# Fitting a minibinder to the loops of a Knr4/Smi1-like domain

The site on this Knr4/Smi1-like domain-containing protein from Planctomycetota posed a mixed chemical problem. It consisted mostly of loops, where aspartates and exposed backbone lay beside greasy side chains. An 85-residue minibinder had to cover the nonpolar surface without depriving the polar groups of hydrogen-bond partners.

Target sequence: MSFVDRLAKQWNLTDVSPDALVTADAIASFENRFALTLPNDVRAFYERFNGLLDMDNDLNRFWPIGELDTVPAIVEPYSGTPDYGGISSRLPHAERYFAFADHSIWVHVYAIRLAEHPDSNTSIVWIADGNTFDILADTFAGFWEMYLTSLDRVLVP

Starting binder: GKLIISEVFDEDGDEELAQKFKDQLKDRFDHLKYITVTFKIEGGKLTVTVVLNDDDLDDDEKEKYEKKAVLILLAMRLLFDPLLQ

A model of the two together, with the target as the first chain:
């Protein structure tokens, strides 16, 4: 069973199918906007889900692909609490990290490092404020495996 | 049925702080199913109300959304209280 099938089961979405043309267009728009090609595991997720806007039961919100943007563009200028100021200078390659989720109303944020080439190594970072971050996983599928089997390590790394 | 949870976040607080908090968060909950979050500022007091309408939920879903509603209010409390310091 693929990780997207397992997520659909956990989220009670097994009987919900996205419109294939809408999802393909949303993915292409993201790839064109940021001049990159998504890795296969990232693509598989967004082909199946347009995020999880109703949040899961632990208040994790997974953003629709059209809302993803780089850490400098959307995380550092966040005007709420906590203060993410300075994260762009402290997180190496911050401009290549794309925020895709938040926990408990931006108590912390998750971002994925994406390069132009889809075969490049990825990285998933947990960001708690402008001074605090940690690498959770090396691939998007690895992040979801941790989410599905060890959620406490995702929430409090 | 309905579950209604309402808390005063700041009794004699800074209205400007309360308004900034409300403005930053009021739109974050528009997509929630069954749950409505409202913010009221009156005389500097910020009151946050979370309403769960569970009329269409079975018992398992009801328990899950009740916990979610409580967690939403708690999360906002934890975000707001440090701002008073």
């Amino acid at each position: 069973m693929s990780f997207v099938d397992r997520l659909a089961k956990q989220w009670n979405l097994t009987d919900v199918s996205p419109d294939a043309l809408v999802t393909a267009d949303a993915i292409a728009s993201f790839e064109n906007r940021f001049a990159l090609t998504l890795p296969n595991d990232v693509r598989a997720f967004y082909e199946r889900f347009n995020g999880l806007l109703d949040m899961d039961n632990d208040l994790n919100r997974f953003w629709p692909i059209g809302e993803l943007d780089t850490v400098p563009a959307i995380v550092e200028p966040y005007s709420g609490t906590p203060d993410y100021g300075g994260i762009s200078s402290r997180l190496p390659h911050a401009e290549r990290y794309f925020a895709f989720a938040d926990h408990s109303i931006w108590v912390h944020v998750y971002a994925i490092r994406l390069a132009e080439h889809p075969d490049s190594n990825t990285s998933i970072v947990w960001i708690a404020d402008g001074n605090t971050f940690d690498i959770l996983a090396d691939t998007f599928a690895g992040f979801w495996e941790m989410y599905l089997t060890s959620l406490d390590r995702v929430l409090v790394p | 049925g309905k579950l209604i949870i309402s808390e005063v976040f700041d009794e004699d607080g800074d209205e400007e702080l309360a308004q900034k908090f409300k403005d930053q968060l009021k739109d974050r909950f528009d997509h929630l199913k069954y749950i409505t979050v409202t913010f009221k500022i009156e005389g500097g007091k910020l009151t946050v109300t979370v309403v769960l309408n569970d009329d269409d939920l079975d018992d398992d879903e009801k328990e899950k959304y009740e916990k979610k509603a409580v967690l939403i209010l708690l999360a906002m409390r934890l975000l707001f209280d440090p701002l008073l310091q």

All structures and binding effects here are computational predictions, not laboratory findings. Each trial introduced mutations into the current lead, initially the starting binder, and was judged against it.

## Trial 1: H31Y and A75T

The binder's loop residue H31 rested against target L53, while A75 in helix 2 grazed target L59, S104 and I105. Mutating both was predicted to be severely damaging. The variant had no reliable placement on the target. Both replacements were larger, so crowding was a possible cause.

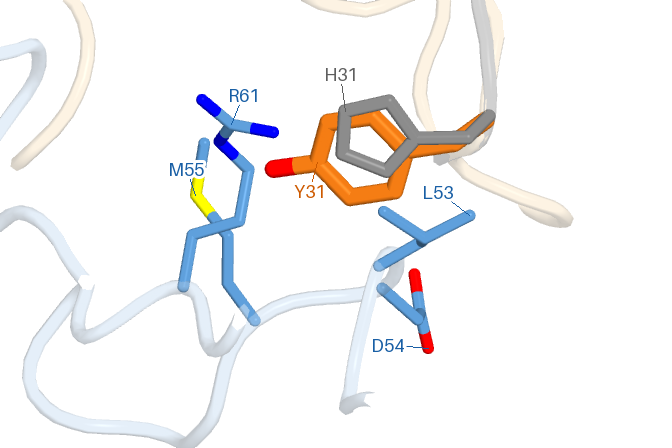
H31Y overlaid on the lead's pose near target L53, D54, M55 and R61, with the old side chain gray, the new one orange and target residues blue. In every panel, a dashed line is a polar contact in that particular model; the text goes by what most predictions agree on, which may be fewer bonds.

## Trial 2: R28L, K64H and L83H

Binder R28 in helix 1 sat near the similarly charged target R61. In helix 2, K64 leaned on target N57 and L83 brushed target T81. The prediction for this trio was heavy damage, with no dependable binding geometry. Any relief from removing the charge repulsion was apparently outweighed.

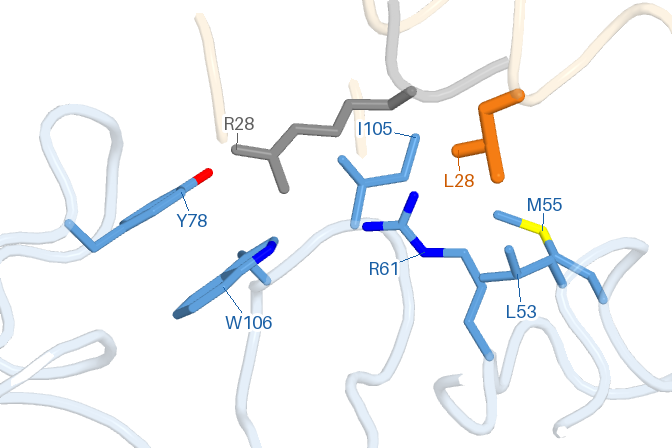
R28L beside target M55, R61, I105 and W106.

## Trial 3: I72M and L83Y

Binder I72 in helix 2 lay against target L59, and L83 only skimmed target T81. These mutations were predicted to be very damaging, and the complex became uncertain. Flexible methionine may have fitted the leucine less snugly, although tyrosine could equally have been responsible.

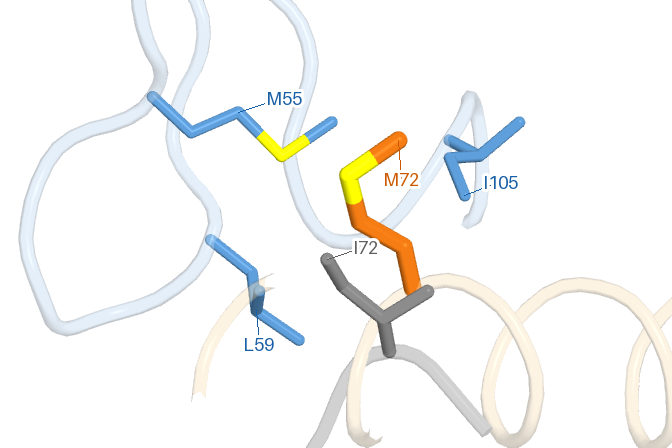
I72M with target M55, L59 and I105.

## Trial 4: K64I, Y65R and K68R

Along helix 2, binder K64 touched target N57 and Y65 hydrogen-bonded to target D54. K68 formed a salt bridge with that aspartate, bonded to the backbone of target D54 and M55, and lay against the methionine. Severe damage was predicted, and no credible pose emerged. Arginine might seem suited to an acidic loop, but complementary charge does not guarantee workable hydrogen-bond geometry.

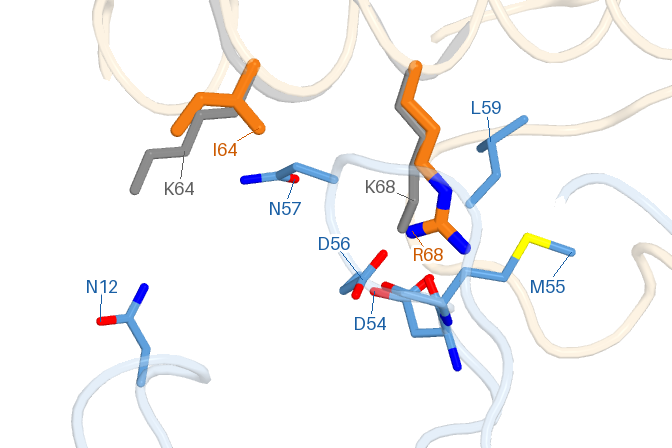
K68R and K64I overlaid on the lead's pose near target D54, M55 and N57.

## Trial 5: Q24H, I72W and L79N

Binder Q24 in helix 1 hydrogen-bonded to the backbone of target S79. I72 met target L59, and L79 in helix 2 covered target T81, I105 and V107. This set was predicted to be highly damaging, leaving the binding mode unresolved. Polar asparagine on a greasy patch and bulky tryptophan were both plausible culprits.

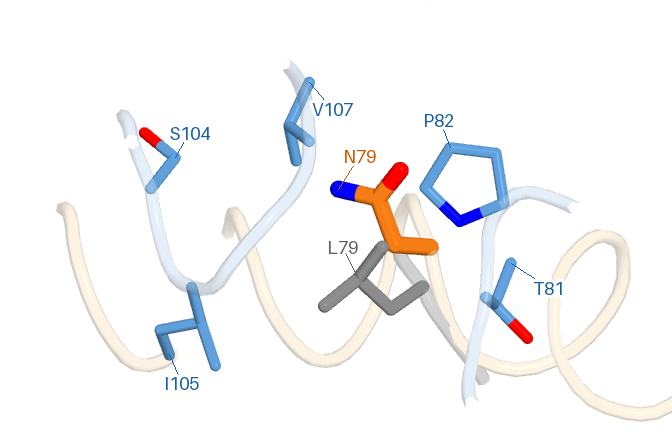
L79N overlaid on the lead's pose near target T81, I105 and V107.

## Trial 6: K68R and M76L

Binder K68 held the target's D54–M55 segment, while M76 in helix 2 made glancing contact with target I105. Though chemically conservative, the pair was predicted to be severely damaging. Again, no trustworthy pose resulted. K68R also featured in trial 4, suggesting that arginine's broad tip fitted poorly, but it was never tested alone.

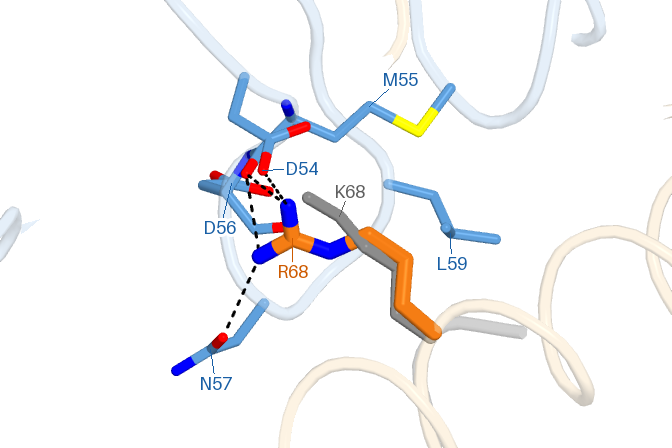
K68R beside target D54, M55 and D56.

## Trial 7: L25F and F29V

Binder L25 in helix 1 just reached target I105, which F29 in the following loop contacted fully. The swaps were predicted to be tolerated, with no real gain, so the lead was unchanged. F25, V29 and binder M76 all nestled against that isoleucine. Redistributing hydrophobic bulk seemingly kept it covered.

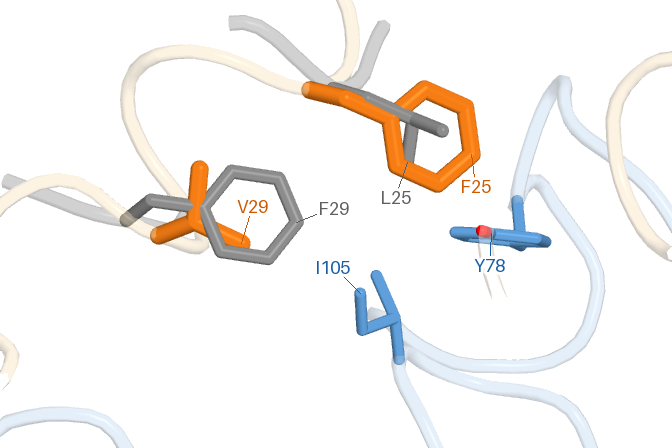
L25F and F29V near target Y78 and I105.

## Trial 8: K64D

Binder K64 lay against target N57 without hydrogen-bonding to it. Reversing its charge was predicted to be advantageous, and the variant became the current lead. D64 kept the contact and added a hydrogen bond to the asparagine. The short carboxylate probably suited the amide, a local match that mattered despite the target loop's acidity.

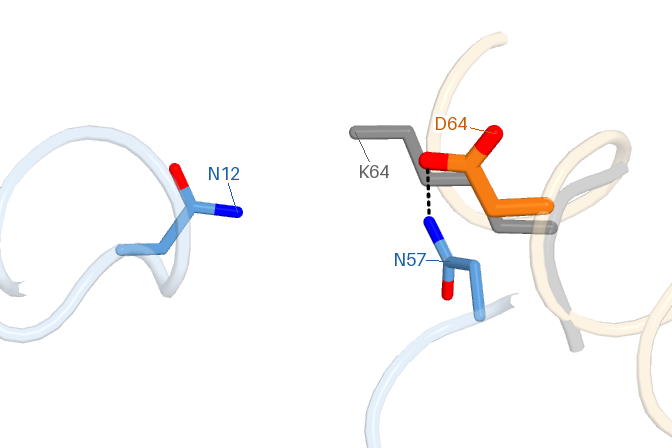
K64D with target N12 and N57.

## Trial 9: L71I and L83A

Binder L71 in helix 2 pressed on target L59, and L83 grazed target T81. Together the mutations were predicted to be very damaging. The variant could not be positioned with confidence. Isoleucine branches closer to the backbone than leucine and may have spoiled the fit, though the shortening at 83 could also have contributed.

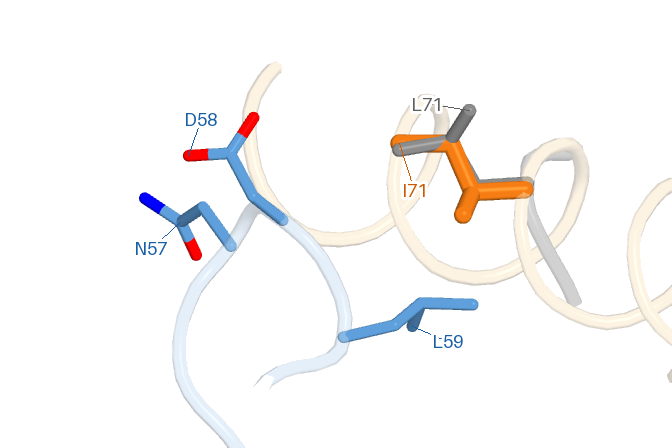
L71I overlaid on the lead's pose near target N57, D58 and L59.

## Trial 10: D64S and L79F

Binder D64 touched and hydrogen-bonded to target N57, while L79 rested on target T81 and I105. The predicted effect was strongly damaging. S64 kept the hydrogen bond but lost the packing, and F79 retained the threonine contact but lost the isoleucine. Poorer shape matching at either position could explain the decline.

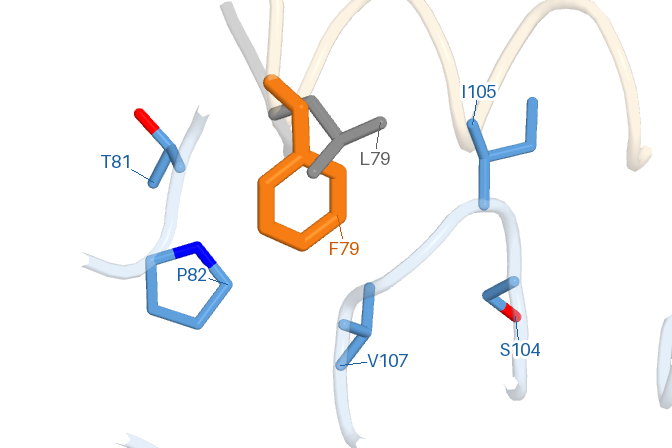
L79F near target T81, I105 and V107.

## Trial 11: K68F

Binder K68 paired with the target D54 carboxylate and the backbone of target D54 and M55. This single mutation was predicted to be severely damaging, and no convincing complex remained. Phenylalanine offers neither charge nor side-chain hydrogen bonds, so its ring probably stranded the oxygens that lysine had satisfied.

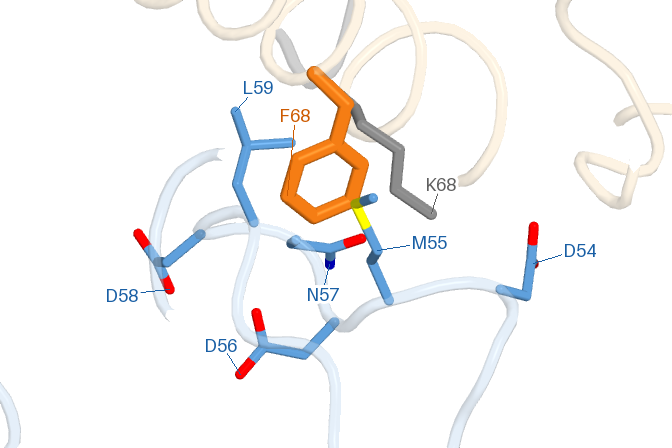
K68F overlaid on the lead's pose near target D54, M55 and D56.

## Trial 12: P82Q and L83F

Late in helix 2, binder P82 had no lasting target contact and L83 brushed target T81. The pair was predicted to be advantageous and was carried forward. Q82 settled against the threonine, which F83 only grazed and binder L79 no longer packed against. Binder L25 gained contact with target I105. Removing proline may have steadied the helix, but neither mutation was isolated.

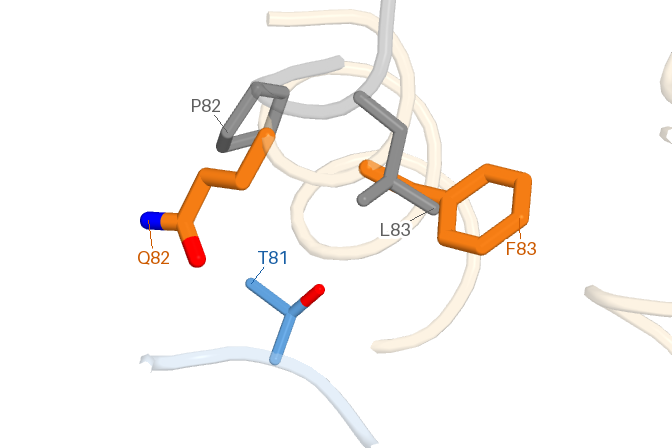
P82Q and L83F beside target T81.

## Trial 13: L78M

Binder L78 in helix 2 made no consistent contact with the target. Methionine was predicted to be tolerated, without benefit, and was not kept. It also stayed clear of the target, which probably explained the indifference, although binder R28 gained contact with target I105.

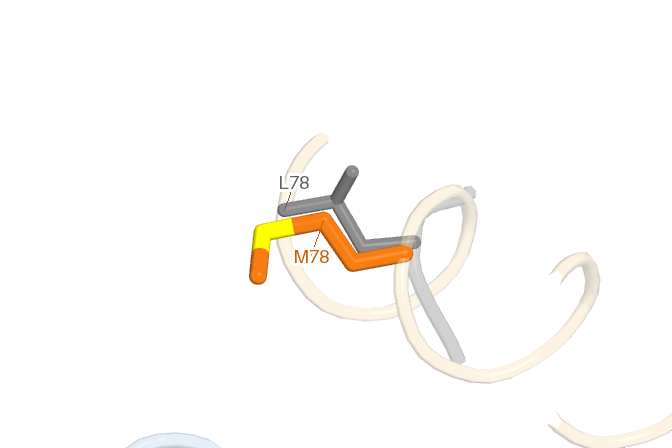
L78M, with no target residue close enough to draw.

## Trial 14: L32F, K33R and E61K

In the binder's loop, L32 lay on target D54 and M55, while K33 touched that aspartate and hydrogen-bonded to it through its backbone. Binder E61 in helix 2 skimmed target N12. Heavy damage was predicted for the combination, which had no reliable pose. Larger side chains may have displaced the loop, though the charge reversal could not be excluded.

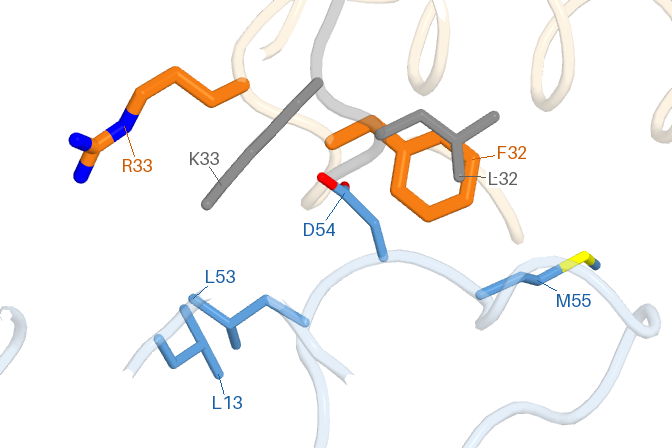
L32F and K33R near target L53, D54 and M55.

## Trial 15: T36A

Binder T36 in strand 2 lacked a persistent target contact. Alanine was predicted to be essentially neutral, and the lead stood. A36 likewise stayed off the interface, the likely reason it mattered little, although binder Q82 lost its contact with target T81.

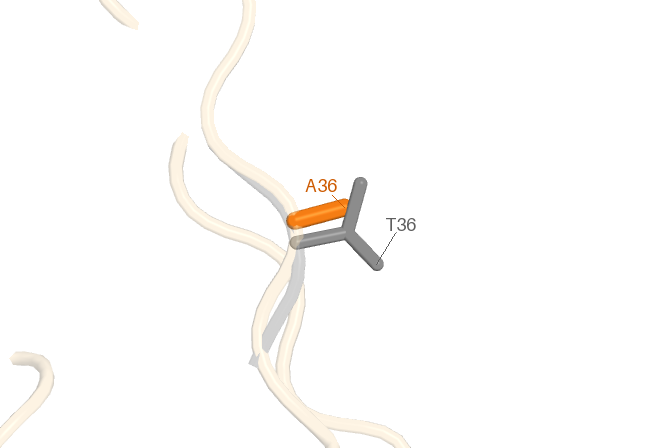
T36A, with no target residue near enough to show.

## Trial 16: K22A, D54E and L79I

Binder K22 in helix 1 and the binder's own loop residue D54 had no stable target contacts, while L79 covered target I105 and V107. The trio was predicted to be strongly advantageous and became the current lead.

A22 and E54 remained off the interface, and I79 rested on target T81 and V107. Binder Q24 gained a hydrogen bond to target T81 and R28 met target I105, while F29 lost a contact with target M55. Isoleucine's shape may have reseated the helix, but the other mutations could have helped indirectly.

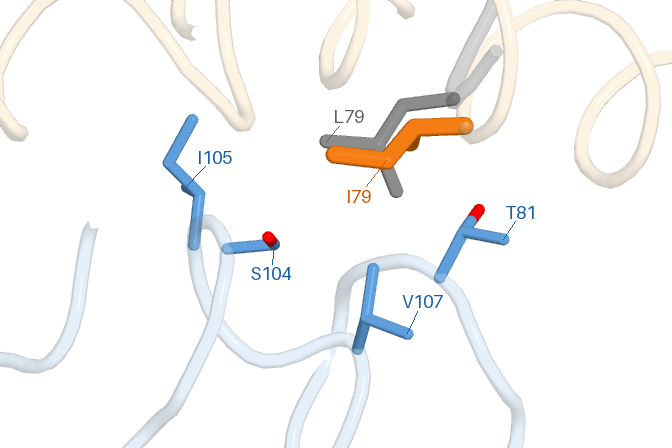
L79I with target T81, I105 and V107.

## Trial 17: R28Y

Binder R28 touched target I105 and remained near the positive target R61. Tyrosine was predicted to be tolerated but no better, and was not adopted. Y28 contacted target M55, R61, D102, I105 and W106, hydrogen-bonding to the arginine and aspartate. However, binder Q24 lost its hydrogen bond to target T81, and binder K67 its salt bridge to target D58. These losses may have cancelled the gains.

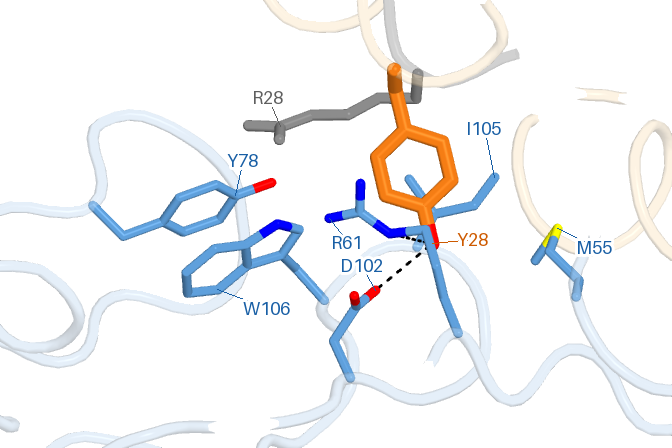
R28Y among target M55, R61, D102, I105 and W106.

## The final design

The best design came from trial 16 and carried K22A, D54E, K64D, L79I, P82Q and L83F. Its interface was modelled with confidence, and it was predicted to be far better than the starting binder.

Final binder: GKLIISEVFDEDGDEELAQKFADQLKDRFDHLKYITVTFKIEGGKLTVTVVLNEDDLDDDEKEDYEKKAVLILLAMRLIFDQFLQ

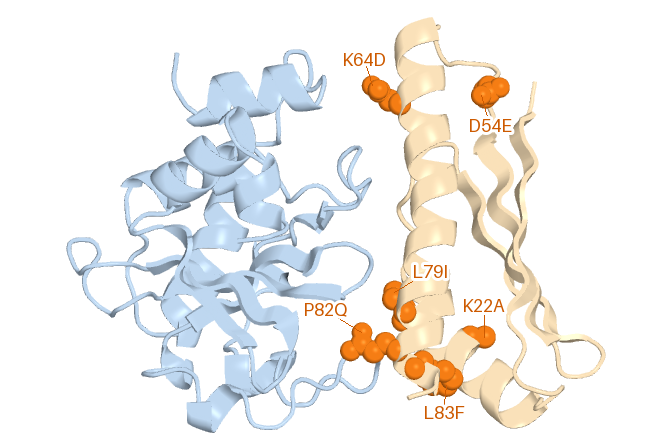
The final complex, with the target pale blue, the binder pale orange and mutated side chains as orange spheres.

## What the target wanted

At the target's acidic loop, the predictions favored lysine at binder position 68, bonding to target D54 and the adjoining backbone, with binder L32, K33 and Y65 in support. Binder K67 paired with target D58, and aspartate at binder 64 suited target N57.

On the nonpolar surfaces, they favored keeping binder L71 and I72 against target L59, and hydrophobic side chains at binder 25 and 29 around target I105. Branched, aliphatic I79 covered target T81 and V107, while binder Q24 and Q82 engaged the target's G80–P82 loop.

The clearest thing to avoid was phenylalanine at binder 68. Arginine there, polar or aromatic residues at 79, and reshaping 31–33, 71 or 72 were also disfavored, though only in combinations. Extra contacts at binder 28 brought no predicted gain when bonds elsewhere were lost.